# Fitting an antibody to the copper chaperone PCu(A)C

The surface our binder covers is a stretch of β-strands, edged by loops, on the copper chaperone PCu(A)C from Methylobacterium. The binder is an antibody Fv. Every complex we discuss is a computed model, and every binding outcome is a prediction, not a measurement.

Here is the target: MRTVTLALLATTLTFAAAPAALATELQATRPISIDLASFRGSAYYTETKDGYRVVATLATVNSGAEQPQVIRMVTTLNADQTVHLSVPGALGTDGRETTIAFSRRGNRVDVAAAE

And here is the starting antibody: VH: QVQLVQSGAEVKKPGSSVKVSCKASGGTFTDYFFSWVRQAPGQGLEWMGGIDPEDGVTNYAQKFQGRVTITADESTSTAYMELSSLRSEDTAVYYCAREPVVGDPAELGFGVWGQGTLVTVSS VL: AIRMTQSPSSVSASVGDRVTITCRASQGIVVFLAWYQQKPGRAPKLLISTASNLQSGVPSRFSGGGSGRGFTLTISSLQLEDFATYYCQQLLLLTSTFGQGTKVEIK

Predicted structure:
Amino acid sequence: MRTVTLALLATTLTFAAAPAALATELQATRPISIDLASFRGSAYYTETKDGYRVVATLATVNSGAEQPQVIRMVTTLNADQTVHLSVPGALGTDGRETTIAFSRRGNRVDVAAAE
Amino acid sequence: QVQLVQSGAEVKKPGSSVKVSCKASGGTFTDYFFSWVRQAPGQGLEWMGGIDPEDGVTNYAQKFQGRVTITADESTSTAYMELSSLRSEDTAVYYCAREPVVGDPAELGFGVWGQGTLVTVSS
Amino acid sequence: AIRMTQSPSSVSASVGDRVTITCRASQGIVVFLAWYQQKPGRAPKLLISTASNLQSGVPSRFSGGGSGRGFTLTISSLQLEDFATYYCQQLLLLTSTFGQGTKVEIK
């Protein structure tokens, strides 16, 4: 298990539809660009015997003067699992702490910003 | 101490293959992506491909797709690059390099490089 | 693939000069860019990660900046040991690409 930058394991929201409306679908083995709320970067997944391994390279971008917070992270998703991660100091457009969520549903993996 | 030590120089005939090794010491081998970068005489750096030893997933530059094979052996902490159907324009120094899979901003990028392996392709 | 274009291809400069090298990406890469120094016969050395993060042991006269598509490497007061070739590299996609290089030569 590789390290994860400070993660706040949030409640699983029962509203899967909202993440899909603001979500980006990942691809197997091929990184795709992420442009979600304050998060920018790329991510992909691989199918392993232990689940779907997600590798993400992410930066938070704000309209302020601060440097972006940057992380490369790994998490493994079981069927129908959602993992929420927080980036320290990341704020959404409304000033609330922003998290990013990786969700697996069947053979589909999505990434979405949750505020 | 972190090091990447590559195999020695090679002279090859056109049409043959070469396999270059890159032995890593220091750190946990599967915590890093390993990449191969070549440099022809007087030319710039050219990324060829890379591997994540944890899951064996490879990525190749389009130019080398079909000719390059990158592998990793966790038991010996060694990455390999094999280039087939060699031509004279494949004469270059071949470097391995690594970057962490998980890292903060100061850790991203190729922080550790091998010493390079000269491959000369001539008749 | 993300193309990286450096300018200038070469620069002639004297010790003490301020040198600025630019790198432009064919699409936005946020801050996912690295800078390398390479001297003849040696492997490249990572100078700056993620556009502006100076690596340990790299002199403070080196600085990096930019985001999106346009990036700079600045040497505020060129030293004799800084004559080398400099490369940018995008870090956004794992199918990585380097700029073509900028040679900094003694005048």

Numbering is sequential along each chain. I call antibody residues heavy or light, and the others belong to the target.

At the start, CDR-H2 faces R53 and T46, CDR-H3 follows the strand from V70 to V74, and the light chain reaches S42, Y44 and A59. Each mutant is built on, and compared with, the best design so far, which I call the template.

## Heavy D52P

We begin in CDR-H2, where the heavy D52P mutation is predicted to compromise affinity. The aspartate forms a salt bridge with R53, while the mutant cannot be placed reliably on the target. Losing the charge is a plausible cause, and proline may also strain the loop.

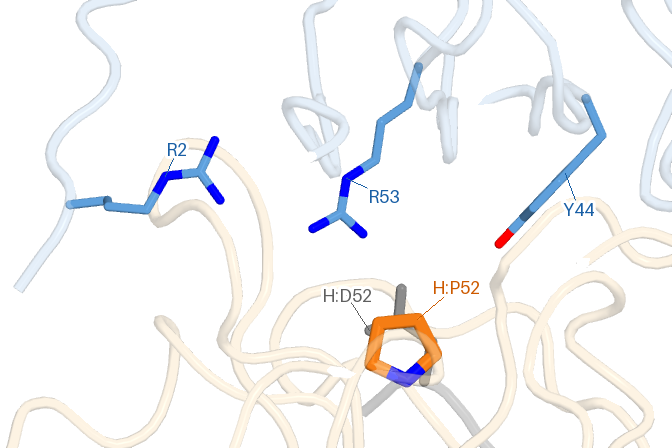
Heavy D52P is shown with the old side chain in gray, the new one in orange, and target R2, Y44 and R53 in blue. These views use one predicted model apiece and draw its polar contacts as dashes; the text goes by what most predictions agree on, which may be fewer bonds.

## Heavy V102Y

The heavy V102Y variant, in CDR-H3, shows essentially unchanged binding in the model. Valine lies against R72, M73 and V74, whereas tyrosine rests only on V74. Perhaps the larger ring makes up for the lost contacts. We keep valine.

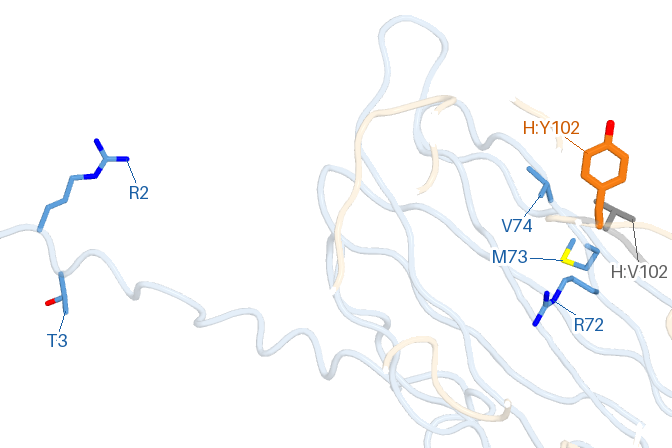
Heavy V102Y appears beside target R72, M73 and V74.

## Light V30I

From what the model says, light V30I likely has no real effect on binding. Both side chains lean on R40 from CDR-L1, so the extra carbon seems to find nothing new. The template stands.

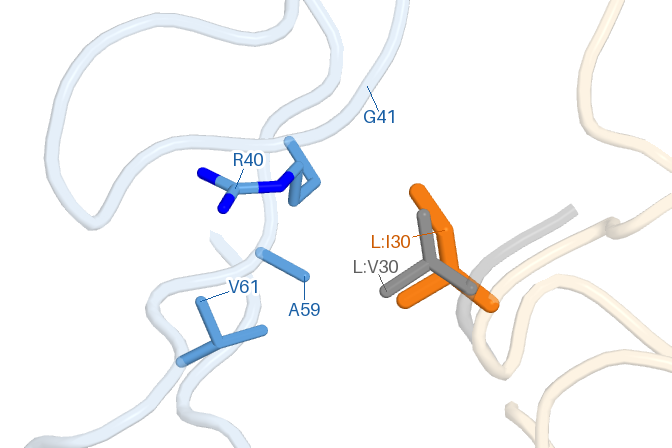
Light V30I is drawn with target R40, G41, A59 and V61.

## Heavy V101P

With heavy V101P, the computed association is disfavored relative to the template. This CDR-H3 valine only grazes R53, R72 and V74, and the mutant's placement is uncertain, so contacts explain little. Proline may restrict a backbone that already follows heavy P100.

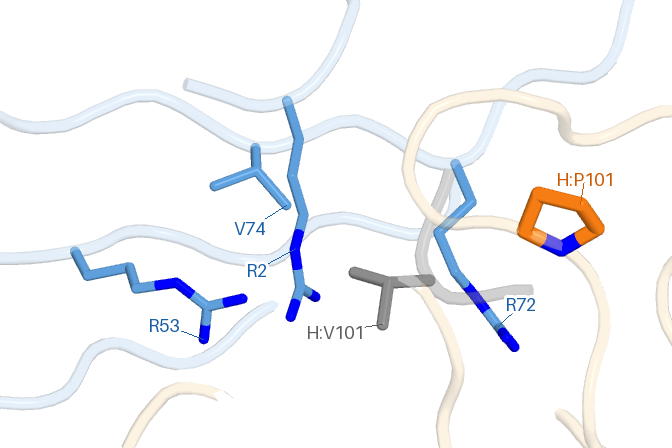
Heavy V101P is laid onto the template's pose near target R53, R72 and V74.

## Light F32Y

The light F32Y mutation is expected to weaken affinity. In CDR-L1, phenylalanine nestles against T57, L58, A59 and V70. Tyrosine adds just a hydroxyl, yet the model no longer settles on a binding arrangement. This largely nonpolar patch may offer that hydroxyl neither room nor a partner.

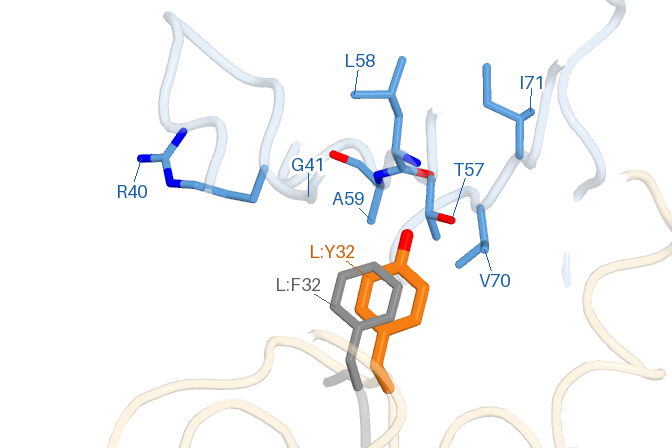
Light F32Y sits among target T57, L58, A59 and V70.

## Heavy D55L

The heavy D55L variant shows sharply reduced predicted binding. This CDR-H2 aspartate rests against T46, hydrogen-bonds to it, and pairs with the charge of R53. We have no trustworthy geometry for the mutant, but leucine can supply neither polar interaction, which probably explains the drop.

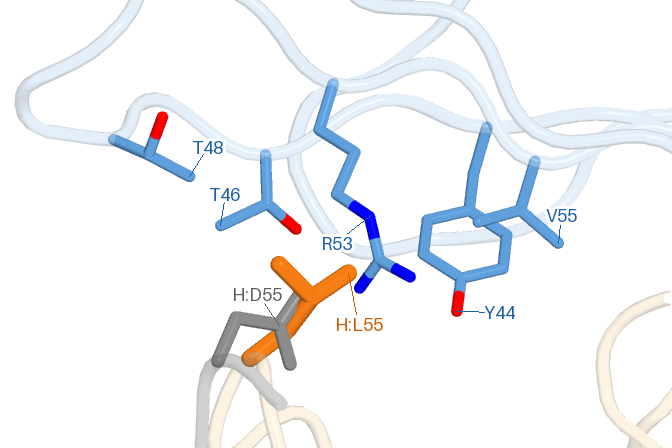
Heavy D55L is shown with target Y44, T46 and R53.

## Heavy D52F

According to the model, heavy D52F likely diminishes binding a great deal. Again the salt bridge to R53 is given up, and no dependable complex emerges. Since both proline and phenylalanine fare poorly, the carboxylate seems to matter, and the ring's bulk may add to the cost.

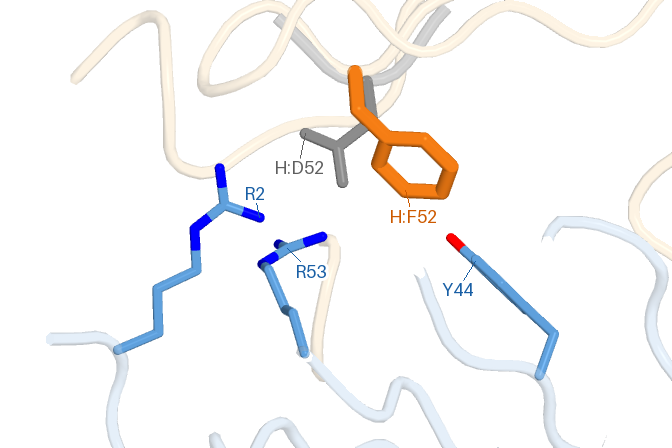
Heavy D52F is overlaid on the template's pose beside target R2, Y44 and R53.

## Light V31H

For the binder carrying light V31H, the modeled association is strongly disfavored. This CDR-L1 valine merely brushes A59, P68 and V70, and the mutant's position is unresolved. Such faint contacts do not explain so large a loss, though a bigger, polar ring may fit badly here. Our template is still the starting antibody.

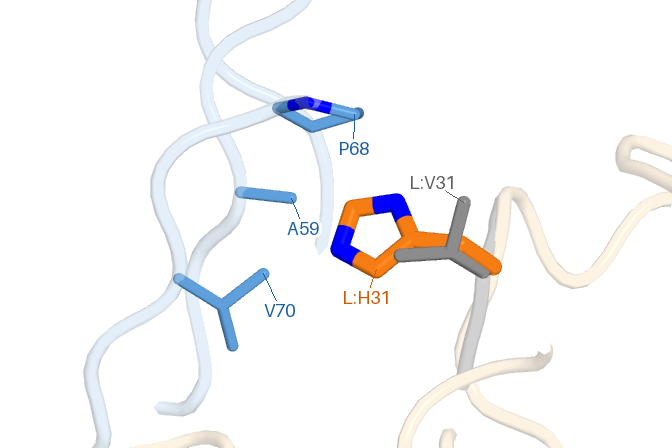
Light V31H is superimposed on the template's pose with target A59, P68 and V70.

## Heavy V102P and heavy P105G

Together, the heavy V102P and P105G mutations boost predicted affinity. At heavy 102, proline only skims R72 and V74 and leaves M73. At heavy 105, proline's packing against V70 gives way to a hydrogen bond between the glycine and V70 backbones.

A more flexible CDR-H3 may pair better with the target strand, but the mutations arrive together, so neither gets the credit alone. Both enter the template.

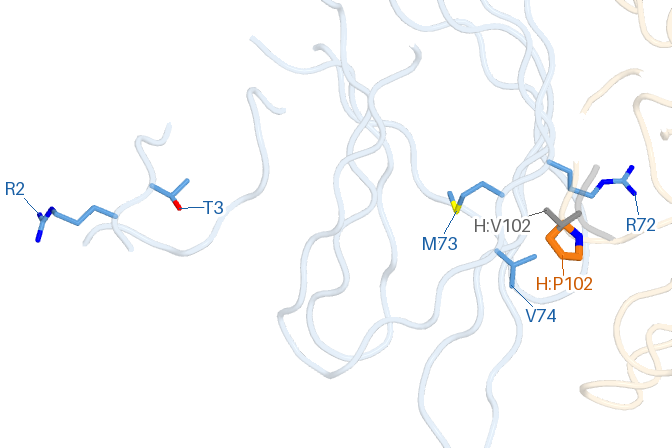
Heavy V102P is drawn near target R72, M73 and V74.

## Heavy P102T

The heavy P102T variant shows improved computed binding over that new template. Where proline hardly reaches the strand, threonine settles against M73 and V74. Elsewhere, heavy V57 gains Y44, and light L93 gains A43 and Y44. Light L92 loses its contact with G41 and its backbone hydrogen bond to S42, and light L94 leaves P31.

Threonine suits extended backbones, which may help beside a strand, though the gain could also lie in the wider rearrangement. We carry it forward.

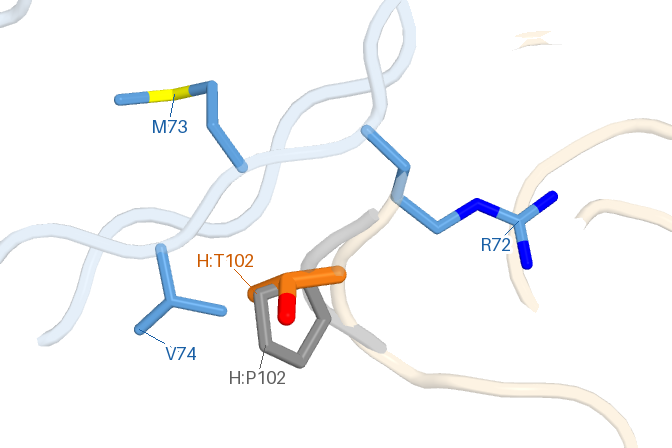
Heavy P102T appears with target R72, M73 and V74.

## Light S52R

The model suggests that light S52R leaves binding about where it is. In CDR-L2, serine's hydrogen bond to Q67 becomes a packing contact from arginine, while light L93 loses touch with T57. It looks like an even trade, and serine stays.

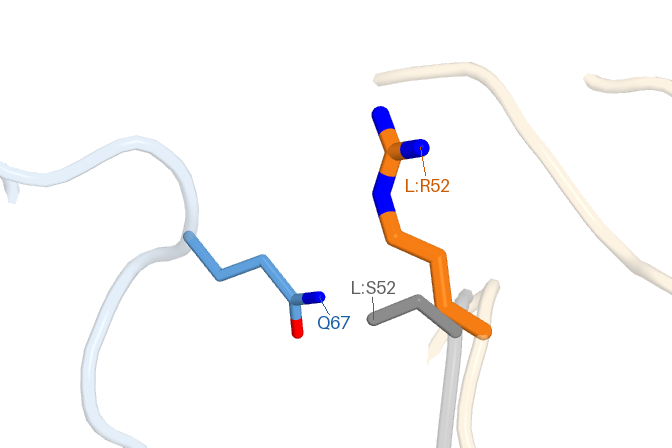
Light S52R is shown beside target Q67.

## Heavy E54Y and heavy G105L

With heavy E54Y and G105L together, the predicted association is disfavored relative to the template. In CDR-H2, tyrosine keeps glutamate's packing against R53 and adds a hydrogen bond to D50. In CDR-H3, leucine rests on V70 in place of glycine's backbone hydrogen bond.

Elsewhere, light L92 regains G41 and its bond to S42, and light L94 regains P31. However, heavy D52 loses a hydrogen bond to Y44, heavy V57 leaves Y44, and light F32 leaves G41. The cost might come from less negative charge near R53 or more bulk near V70; we cannot separate them. Neither mutation is kept.

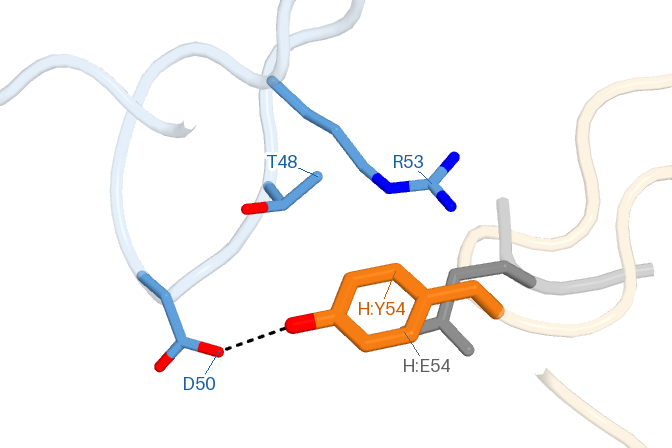
Heavy E54Y is drawn with target T48, D50 and R53.

## Heavy F33L

The heavy F33L mutation compromises modeled affinity. From CDR-H1, phenylalanine lies against R72, which leucine scarcely reaches, and light L93 also loses A43. A flat aromatic face is probably the better partner for this arginine, so phenylalanine remains.

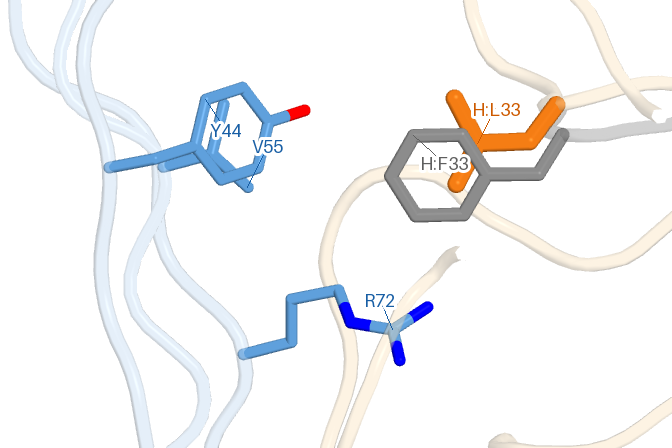
Heavy F33L appears among target Y44, V55 and R72.

## Light L92G

The light L92G variant shows improved binding in the prediction. In the template, this CDR-L3 leucine makes only glancing contact with S42 and R72. Glycine instead hydrogen-bonds to R72 through its backbone. Light V30 also gains A59, V61 and P68, although light L93 loses T57.

Removing an underused side chain may let the light-chain loops settle closer. Glycine joins the template.

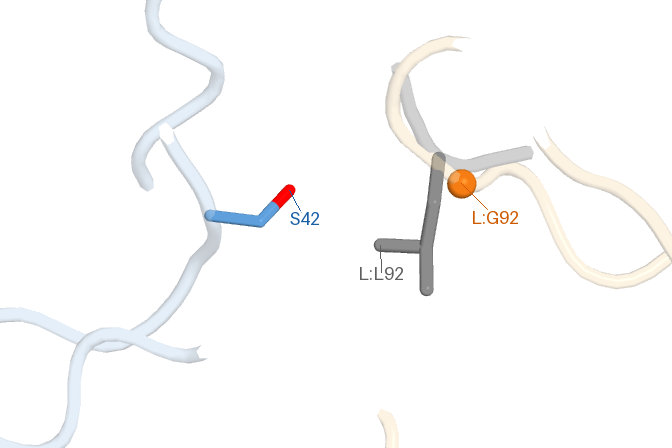
Light L92G is shown next to target S42.

## Heavy G105A

From what the model says, heavy G105A likely makes little difference to binding. Alanine contacts V70 through packing, replacing glycine's backbone hydrogen bond. That bond therefore seems dispensable when a small side chain can compensate. We retain glycine.

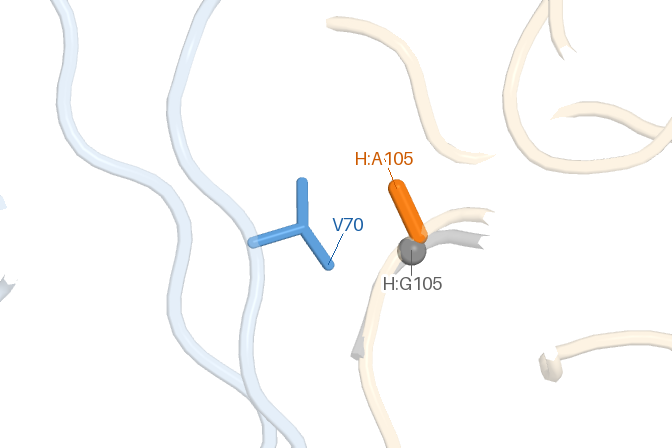
Heavy G105A is drawn beside target V70.

## Heavy V102T, heavy P105G and light L92G together

The best design overall carries these three changes from the start. Its interface is modeled with confidence, and it is predicted to bind far better than the starting antibody.

Here is its sequence: VH: QVQLVQSGAEVKKPGSSVKVSCKASGGTFTDYFFSWVRQAPGQGLEWMGGIDPEDGVTNYAQKFQGRVTITADESTSTAYMELSSLRSEDTAVYYCAREPVTGDGAELGFGVWGQGTLVTVSS VL: AIRMTQSPSSVSASVGDRVTITCRASQGIVVFLAWYQQKPGRAPKLLISTASNLQSGVPSRFSGGGSGRGFTLTISSLQLEDFATYYCQQLGLLTSTFGQGTKVEIK

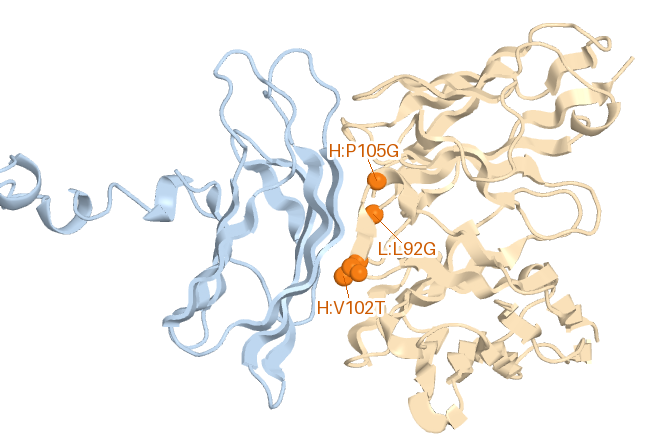
The whole final complex has the target in pale blue and the binder in pale orange, with side chains that differ from the start as orange spheres.

So what does this target want? Around R53, the predictions favor aspartates at heavy 52 and 55, which pair with its charge and hydrogen-bond to Y44 and T46, respectively. At R72 they favor an aromatic ring at heavy 33. The modeled interface also holds R72 with a salt bridge from heavy E99 and backbone bonds from heavy P100 and G103, though no mutant tests those positions.

Along the strand from V70 to V74, the predictions favor threonine over proline at heavy 102, glycine or alanine at heavy 105, and glycine at light 92. Near A59 and V70, they prefer nonpolar side chains, with valine at light 31 and phenylalanine at light 32.

They argue against removing the CDR-H2 aspartates, putting proline at heavy 101, or bringing polar rings to light 31 and 32. Extra bulk at light 30, light 52 or heavy 102 brings no expected gain. What they favor is a binder that keeps its acidic and aromatic anchors and uses small residues where its backbone can meet the target.